Target, the DNA mismatch endonuclease Vsr from Enterobacterales: MPDMRLFKSKNTKLELRIRKPLFARGFRYRLHNSGLPGRPDMYFPKYNAVIFIHGCFWHGHDNGCPISHTPKNNESYWQNKINKNQERDVKNQYVLASKNIRVLIIWECAIKLKSIDFVDFIDYIDEWLRGGANSTQMSAKEPMPTFEFPK

Starting design, a minibinder of 65 residues in three helices: SERERMFMELYERLKRKYGGNEYLMRTLREMLFSLLEEDDDDVERDVEFVEPAMYRLKQAFERLQ

This is the structural model for those sequences.
């Protein structure tokens, strides 16, 4: 097993930008070591929901993402590595779904998007958590998609 | 192990270059952690390929602004 202490980030500015406003609004969550597939960035037991913050390159964010282009140098190496990571993502999300845990993926490009009022961004997450909407993703192309609810 | 040492050296070198960019550093940490877990014996290729990819990723982030 690799030594996770070598690379584990505990309180990055990126994570804190999301976590701190949510905590201030009264949300409580478990971080990273929840025992859930994929070690979600946040697990909210009260709402049976998890949030993943995905780096666009490493998770292979496609279709309109300005960040997630496979490097031309060593393309087959990178396609193989990113494909393996995406397969792990899909497997983890399938297992979470089998446990009736809702998944919100926040893509890195959404967080960097300058045109979005960050209070509105956090309001969207708040409403997703409390409102019981189905799993969804926030990206630069579609930072606050319309909520869908169980039938 | 030698893989861990080589990845730690790469991490520290890239942290000196990019440490102020939390998006890049998060991506780097995720990649290196996953590469260590894969038990891939081609660590020299991993080290060689990660650094140019981080430079190109930095350029891509700058274009989002």
């Amino acid at each position: 097993m690799p030594d996770m202490r070598l690379f584990k980030s505990k309180n990055t500015k990126l994570e804190l930008r999301i976590r701190k406003p949510l905590f201030a609004r009264g949300f409580r969550y478990r971080l990273h070591n929840s025992g859930l597939p994929g070690r979600p960035d946040m697990y909210f037991p009260k709402y049976n929901a998890v949030i993943f913050i995905h780096g666009c390159f490493w998770h292979g964010h496609d279709n309109g993402c300005p960040i997630s282009h496979t490097p031309k140098n060593n393309e087959s190496y990178w396609q193989n590595k990113i494909n393996k990571n995406q397969e792990r993502d899909v497997k983890n999300q399938y297992v979470l779904a089998s446990k009736n845990i809702r998944v919100l993926i926040i893509w890195e490009c959404a967080i960097k998007l300058k045109s979005i009022d960050f209070v509105d961004f956090i309001d969207y997450i708040d409403e997703w958590l409390r409102g019981g909407a189905n799993s969804t993703q926030m990206s630069a192309k579609e930072p606050m998609p319309t909520f869908e609810f169980p039938k | 192990s030698e893989r861990e040492r080589m990845f730690m050296e790469l991490y520290e070198r890239l942290k000196r270059k990019y440490g102020g960019n939390e998006y890049l550093m998060r991506t780097l940490r995720e990649m290196l952690f996953s590469l260590l877990e894969e038990d891939d014996d081609d660590v020299e290729r991993d080290v060689e390929f990660v650094e140019p990819a981080m430079y190109r990723l930095k350029q891509a982030f700058e274009r989002l602004q």

Helix 2 of the binder ran through the middle of the site, meeting the target's acidic E15 and D41 and an aromatic patch of F57, W58, H59 and W78. Helix 1 lay against target L6 and F7, near the N-terminus, while helix 3 stretched from target Y77 and W78 to I67, E108 and K112. The acidic loop between helices 2 and 3 faced target K81 and R88.

All structures and binding effects described here were computed, not measured in a laboratory. Each trial was compared with the baseline, the best design up to that point.

Trial 1, E30->L + A60->L, was predicted to diminish binding sharply. Binder E30 had hydrogen-bonded to target H59, while A60 only grazed target I67. The variant could not be placed reliably, so its contacts were unknown. Leucine cannot make that hydrogen bond, though extra bulk at position 60 may also have mattered.

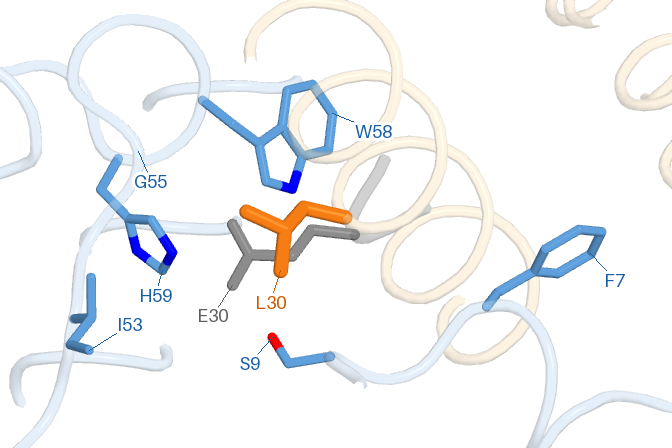
Binder E30->L, with the old side chain gray, the new one orange, and target residues including W58 and H59 blue. Each close-up shows one of several predicted models, with close polar atoms joined by dashes; the text follows the consensus of the predictions, so the two can differ.

In trial 2, D40->E + D46->Y was predicted to bind worse. Binder E40 preserved the loop's salt bridge to target K81. In helix 3, D46 had hydrogen-bonded to target Y77, whereas Y46 leaned on target W78. The added aromatic contact may have been poor compensation for the polar one.

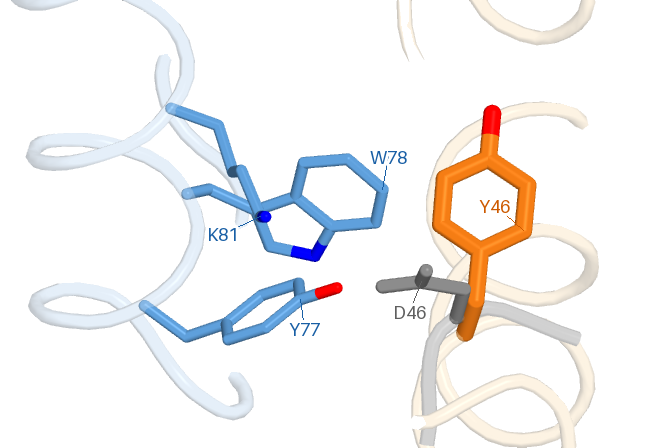
Binder D46->Y beside target Y77, W78 and K81.

Trial 3 introduced E38->D + A53->P, and predicted binding was far worse. Binder E38 had formed salt bridges with target K81 and R88, and A53 had rested against target W78. No dependable bound arrangement emerged. Proline probably disturbed helix 3, since it lacks a backbone NH, and aspartate has less reach than glutamate.

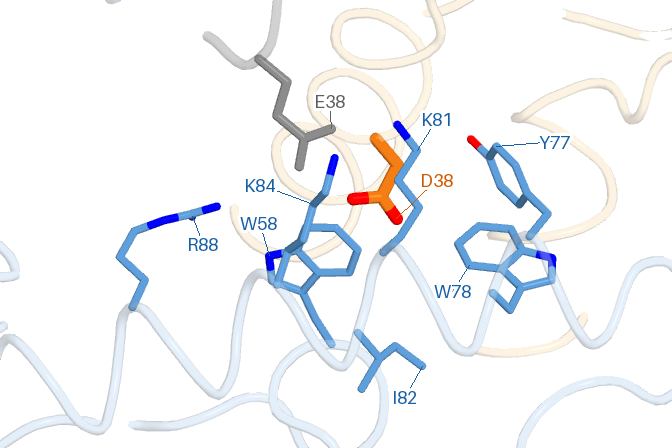
Binder E38->D, laid onto the earlier design's pose, near target K81, K84 and R88.

Trial 4, M8->R + L64->A, was predicted to boost binding. Binder M8 had lain against target L6, which R8 only brushed. Late in helix 3, A64 kept contact with target P66 but gave up I67 and K112. These reduced contacts did not explain the gain, but the binder may have settled differently: its Y11 now hydrogen-bonded to the backbone of target K8, and its E22 formed a salt bridge with target R17. Both mutations entered the baseline.

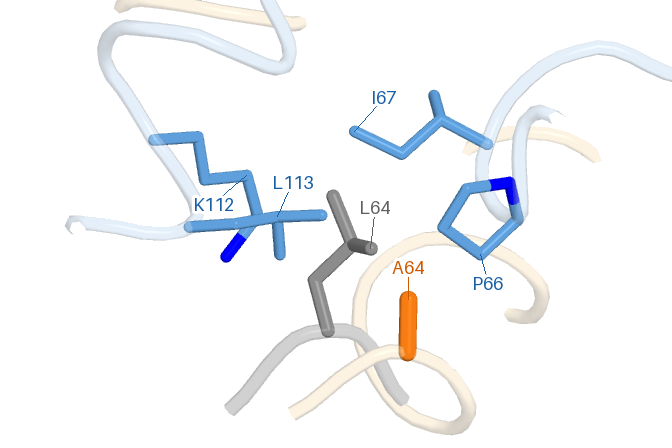
Binder L64->A among target P66, I67, K112 and L113.

With R26->I + V50->L, trial 5 was predicted to bind much worse. Binder R26, in helix 2, had formed salt bridges with target E15 and D41 and a hydrogen bond to the backbone of target I53. I26 touched only target L14, while L50 made fuller contact with target W78. Leaving the acidic pocket without its positive partner was the likeliest cost.

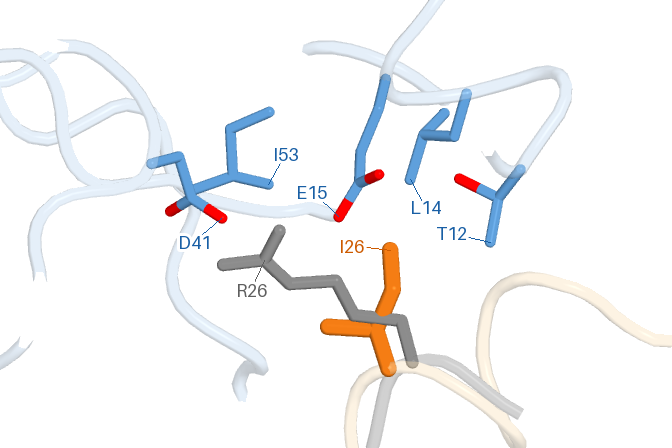
Binder R26->I with target L14, E15, D41 and I53.

Trial 6 combined F33->L + R45->I and was predicted to bind better. Binder L33 retained contact with target P2 and M4 and added F7, while I45 met target Y77 as the arginine had. Binder R29 gained hydrogen bonds to the backbone of target M4 and F7, although binder E37 lost a salt bridge to target R39. The smaller leucine may have let the target's N-terminal segment fit more closely. Both mutations were carried forward.

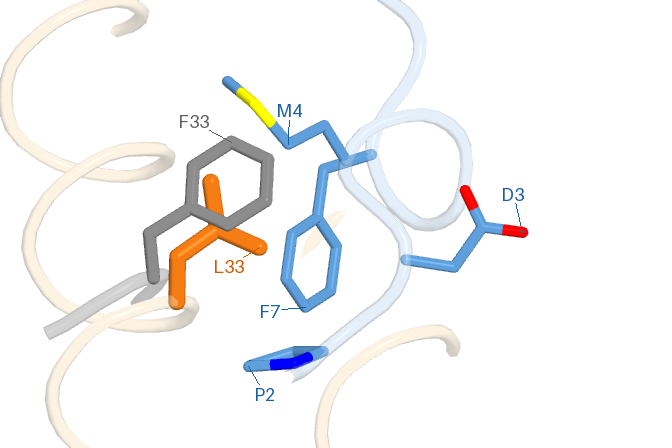
Binder F33->L next to target P2, M4 and F7.

In trial 7, L33->F + P52->E was predicted to diminish binding greatly. The restored F33 kept the leucine's partners and also reached target R39. Binder E52 touched target W78, where proline had made no lasting contact, and binder M31 lost its hold on that ring. The result fitted a preference for leucine at position 33, but a charge beside the aromatic patch could equally have been responsible.

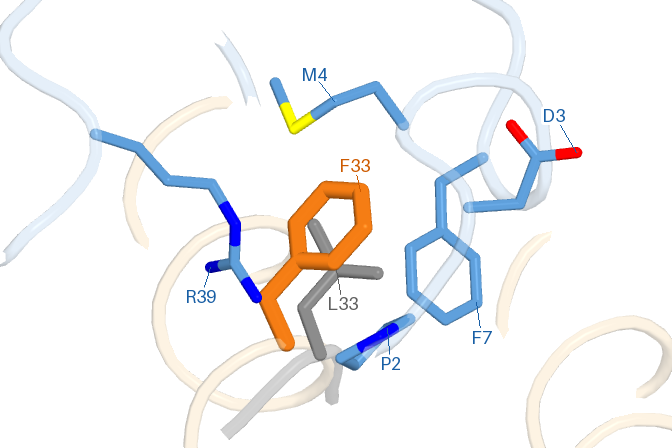
Binder L33->F with target P2, M4, F7 and R39.

Trial 8, Y23->H + E30->R, was predicted to bind far worse. Binder Y23 had nestled among target L14, E108 and K112 and hydrogen-bonded to R17, while binder E30 had engaged target W58 and H59. The variant's placement was too uncertain to interpret. Both trials that replaced E30 ended this way, suggesting that the glutamate mattered, though neither changed it alone.

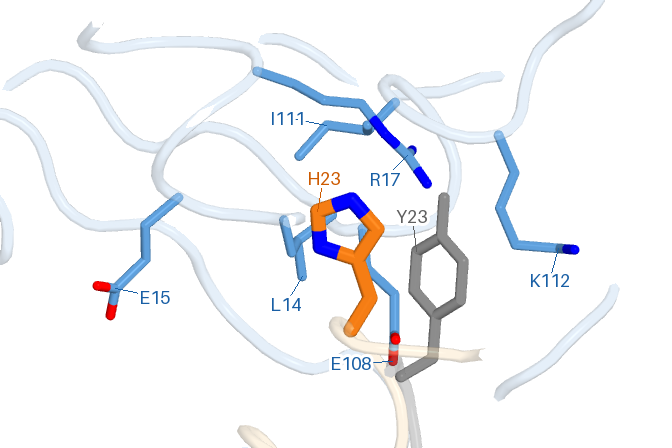
Binder Y23->H, laid onto the earlier design's pose, near target L14, R17, E108 and K112.

For trial 9, R26->Y + E37->Y, the prediction was worse binding. Binder Y26 kept the hydrogen bond to the backbone of target I53 and made one to D41, but a neutral ring could not reproduce arginine's salt bridges. Y37 touched target M1 and P2. Binder Y11 and R29 also lost their hydrogen bonds to the target's N-terminal backbone, so the cost may have arisen in either region.

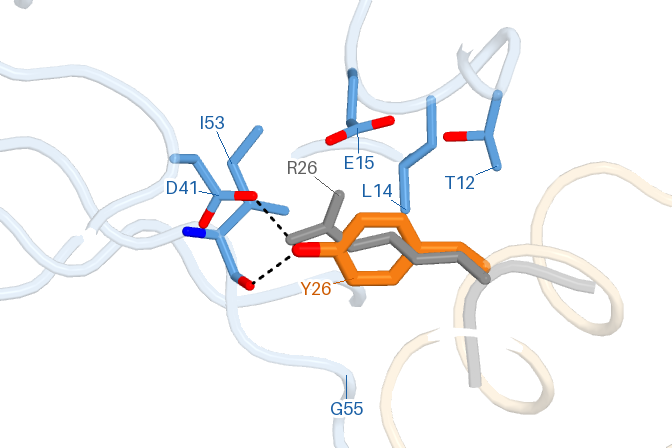
Binder R26->Y among target T12, L14, E15, D41 and I53.

Trial 10 brought G20->D + F61->Y, which was predicted to boost binding. Binder position 20, in a loop, had no persistent target contact before or after. Y61 kept the ring's contacts with target I67, E108 and K112 and added a hydrogen bond to E108. A hydroxyl meeting a nearby carboxylate was the simplest explanation, although an indirect effect of D20 remained possible. This variant became the baseline.

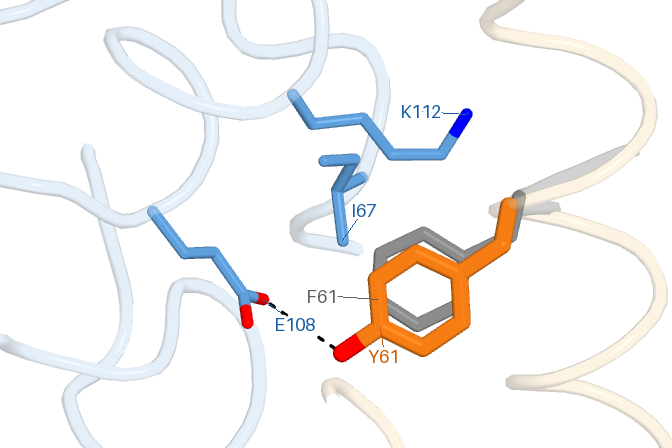
Binder F61->Y beside target I67, E108 and K112.

Trial 11, F7->K + R29->K, was predicted to diminish binding severely. The binder's F7 had rested on the target's F7, a contact that lysine did not maintain. Binder K29 turned to target E15 and the backbone of K10, abandoning arginine's bonds to the backbone of M4 and F7. Charge alone seemed insufficient, perhaps because arginine's broad guanidinium group can span backbone carbonyls that lysine cannot.

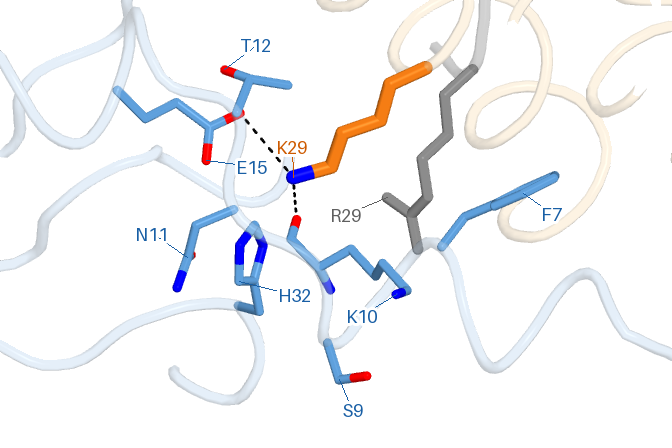
Binder R29->K with target F7, K10 and E15.

In trial 12, the variant carrying E22->Y + E38->Q was predicted to bind worse. Binder Y22 lay along target T12, K13 and L14, without glutamate's salt bridge to R17 or its hydrogen bonds to the backbone of K13 and L14. Q38 held target K81 through a hydrogen bond in place of a salt bridge. Each mutation removed a negative charge facing a positive one, a plausible source of the loss.

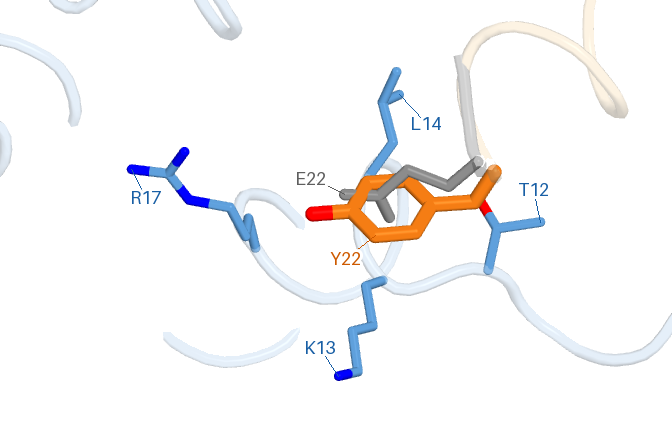
Binder E22->Y near target T12, K13, L14 and R17.

Trial 13 paired Y11->L + A53->I, with a large predicted drop in binding. Binder L11 still touched target F7 but had no hydroxyl for the backbone of K8. Binder I53 reached target F57 as well as W78, yet binder E22 lost its salt bridge to target R17. A branched side chain in alanine's place may have nudged the binder out of position.

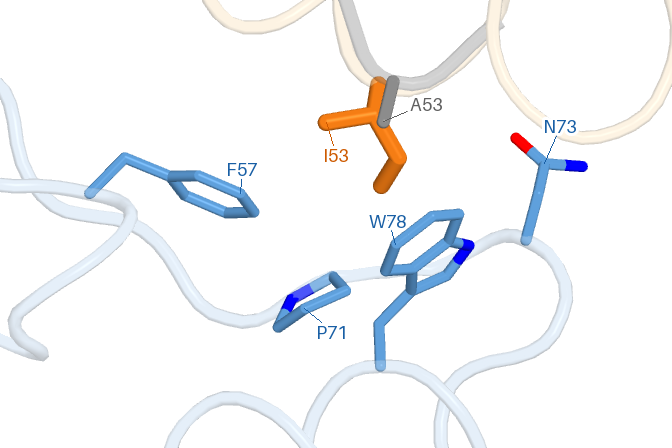
Binder A53->I beside target F57 and W78.

Trial 14, L32->Y + D40->V, was predicted to bind much worse. Binder position 32 still touched target F7, and position 40 had no stable target contact in either design, so the direct contacts explained little. However, binder E4, F7 and Y11 all lost interactions with the target's N-terminal segment, suggesting that the larger tyrosine crowded it away from helix 1.

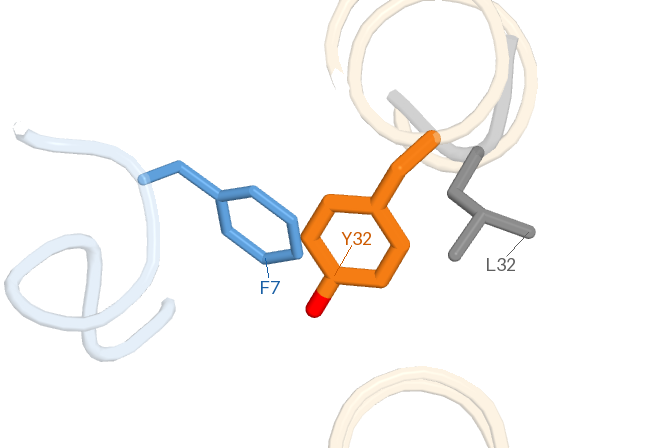
Binder L32->Y next to target F7.

In trial 15, Y61->F + A64->E was predicted to diminish binding substantially. Binder F61 kept the ring contacts but lost the hydrogen bond to target E108, while E64 touched target P66. This supported a role for the tyrosine hydroxyl, although the new negative charge, in the same region as E108, may have carried its own penalty.

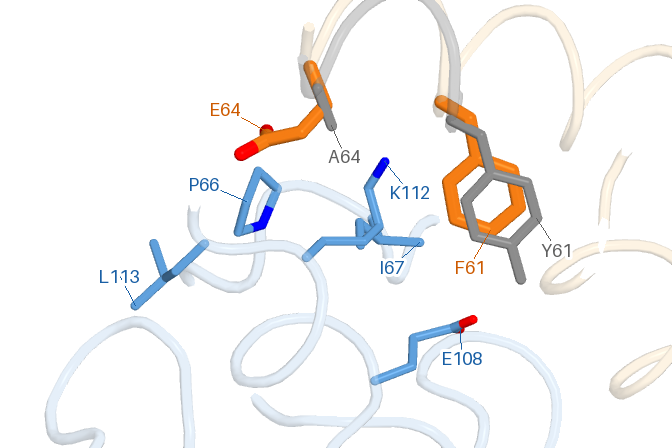
Binder Y61->F + A64->E with target P66, I67, E108 and K112.

With Y23->N + R29->A, trial 16 was predicted to bind worse. The short N23 only skimmed target L14, E108 and K112 and lost the hydrogen bond to R17, and neighboring binder E22 also let go of R17. A29 still touched target F7 but had no side-chain donor for the target backbone. Both replacements probably lacked the reach their sites required.

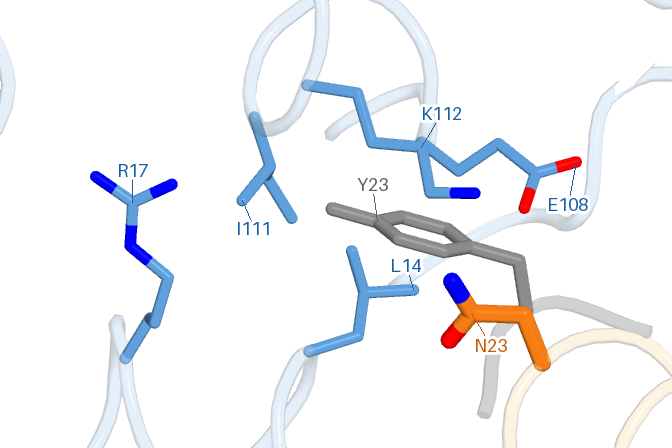
Binder Y23->N among target L14, R17, E108 and K112.

The best design overall was the baseline from trial 10, carrying M8->R + G20->D + F33->L + R45->I + F61->Y + L64->A. It was predicted to bind far better than the starting design, with a confidently modelled interface.

Final design: SERERMFRELYERLKRKYGDNEYLMRTLREMLLSLLEEDDDDVEIDVEFVEPAMYRLKQAYERAQ

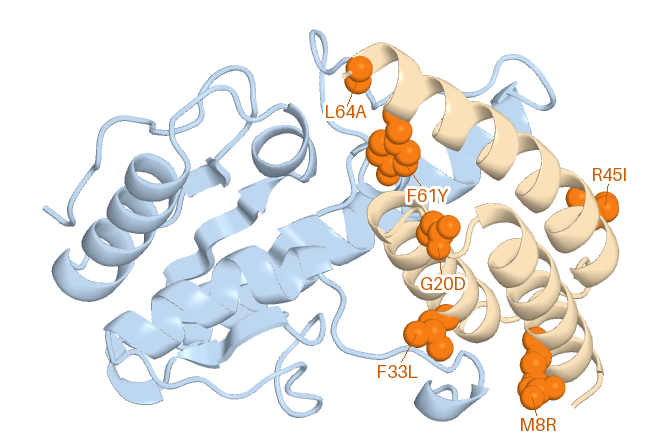
The whole final complex, with the target pale blue, the binder pale orange, and side chains that differ from the start as orange spheres.

Against this target, the predictions favored a set of well-matched polar side chains on binder helix 2: glutamate at 22 and tyrosine at 23 for target R17 and L14, arginine at 26 for target E15 and D41, arginine at 29 for the backbone of target M4 and F7, and glutamate at 30 for target H59. Binder Y11 and Y61 each combined a ring contact with a hydrogen bond, to the backbone of target K8 and to E108 respectively, and binder E38 supplied a countercharge for target K81.

Around these, the predictions favored nonpolar side chains sized to fit. Binder F7, L32, L33 and L36 gathered around target F7, while binder M31, I45, F49, V50, A53 and L57 covered the aromatic surface of target F57, W58, Y77 and W78. Because mutations came in pairs, each single-position preference remained an inference. On that evidence, the changes to avoid were neutralizing or shortening the polar anchors, removing the tyrosine hydroxyls, adding bulk at binder positions 32, 33 or 53, putting proline at 53, and placing acidic side chains at 52 or 64.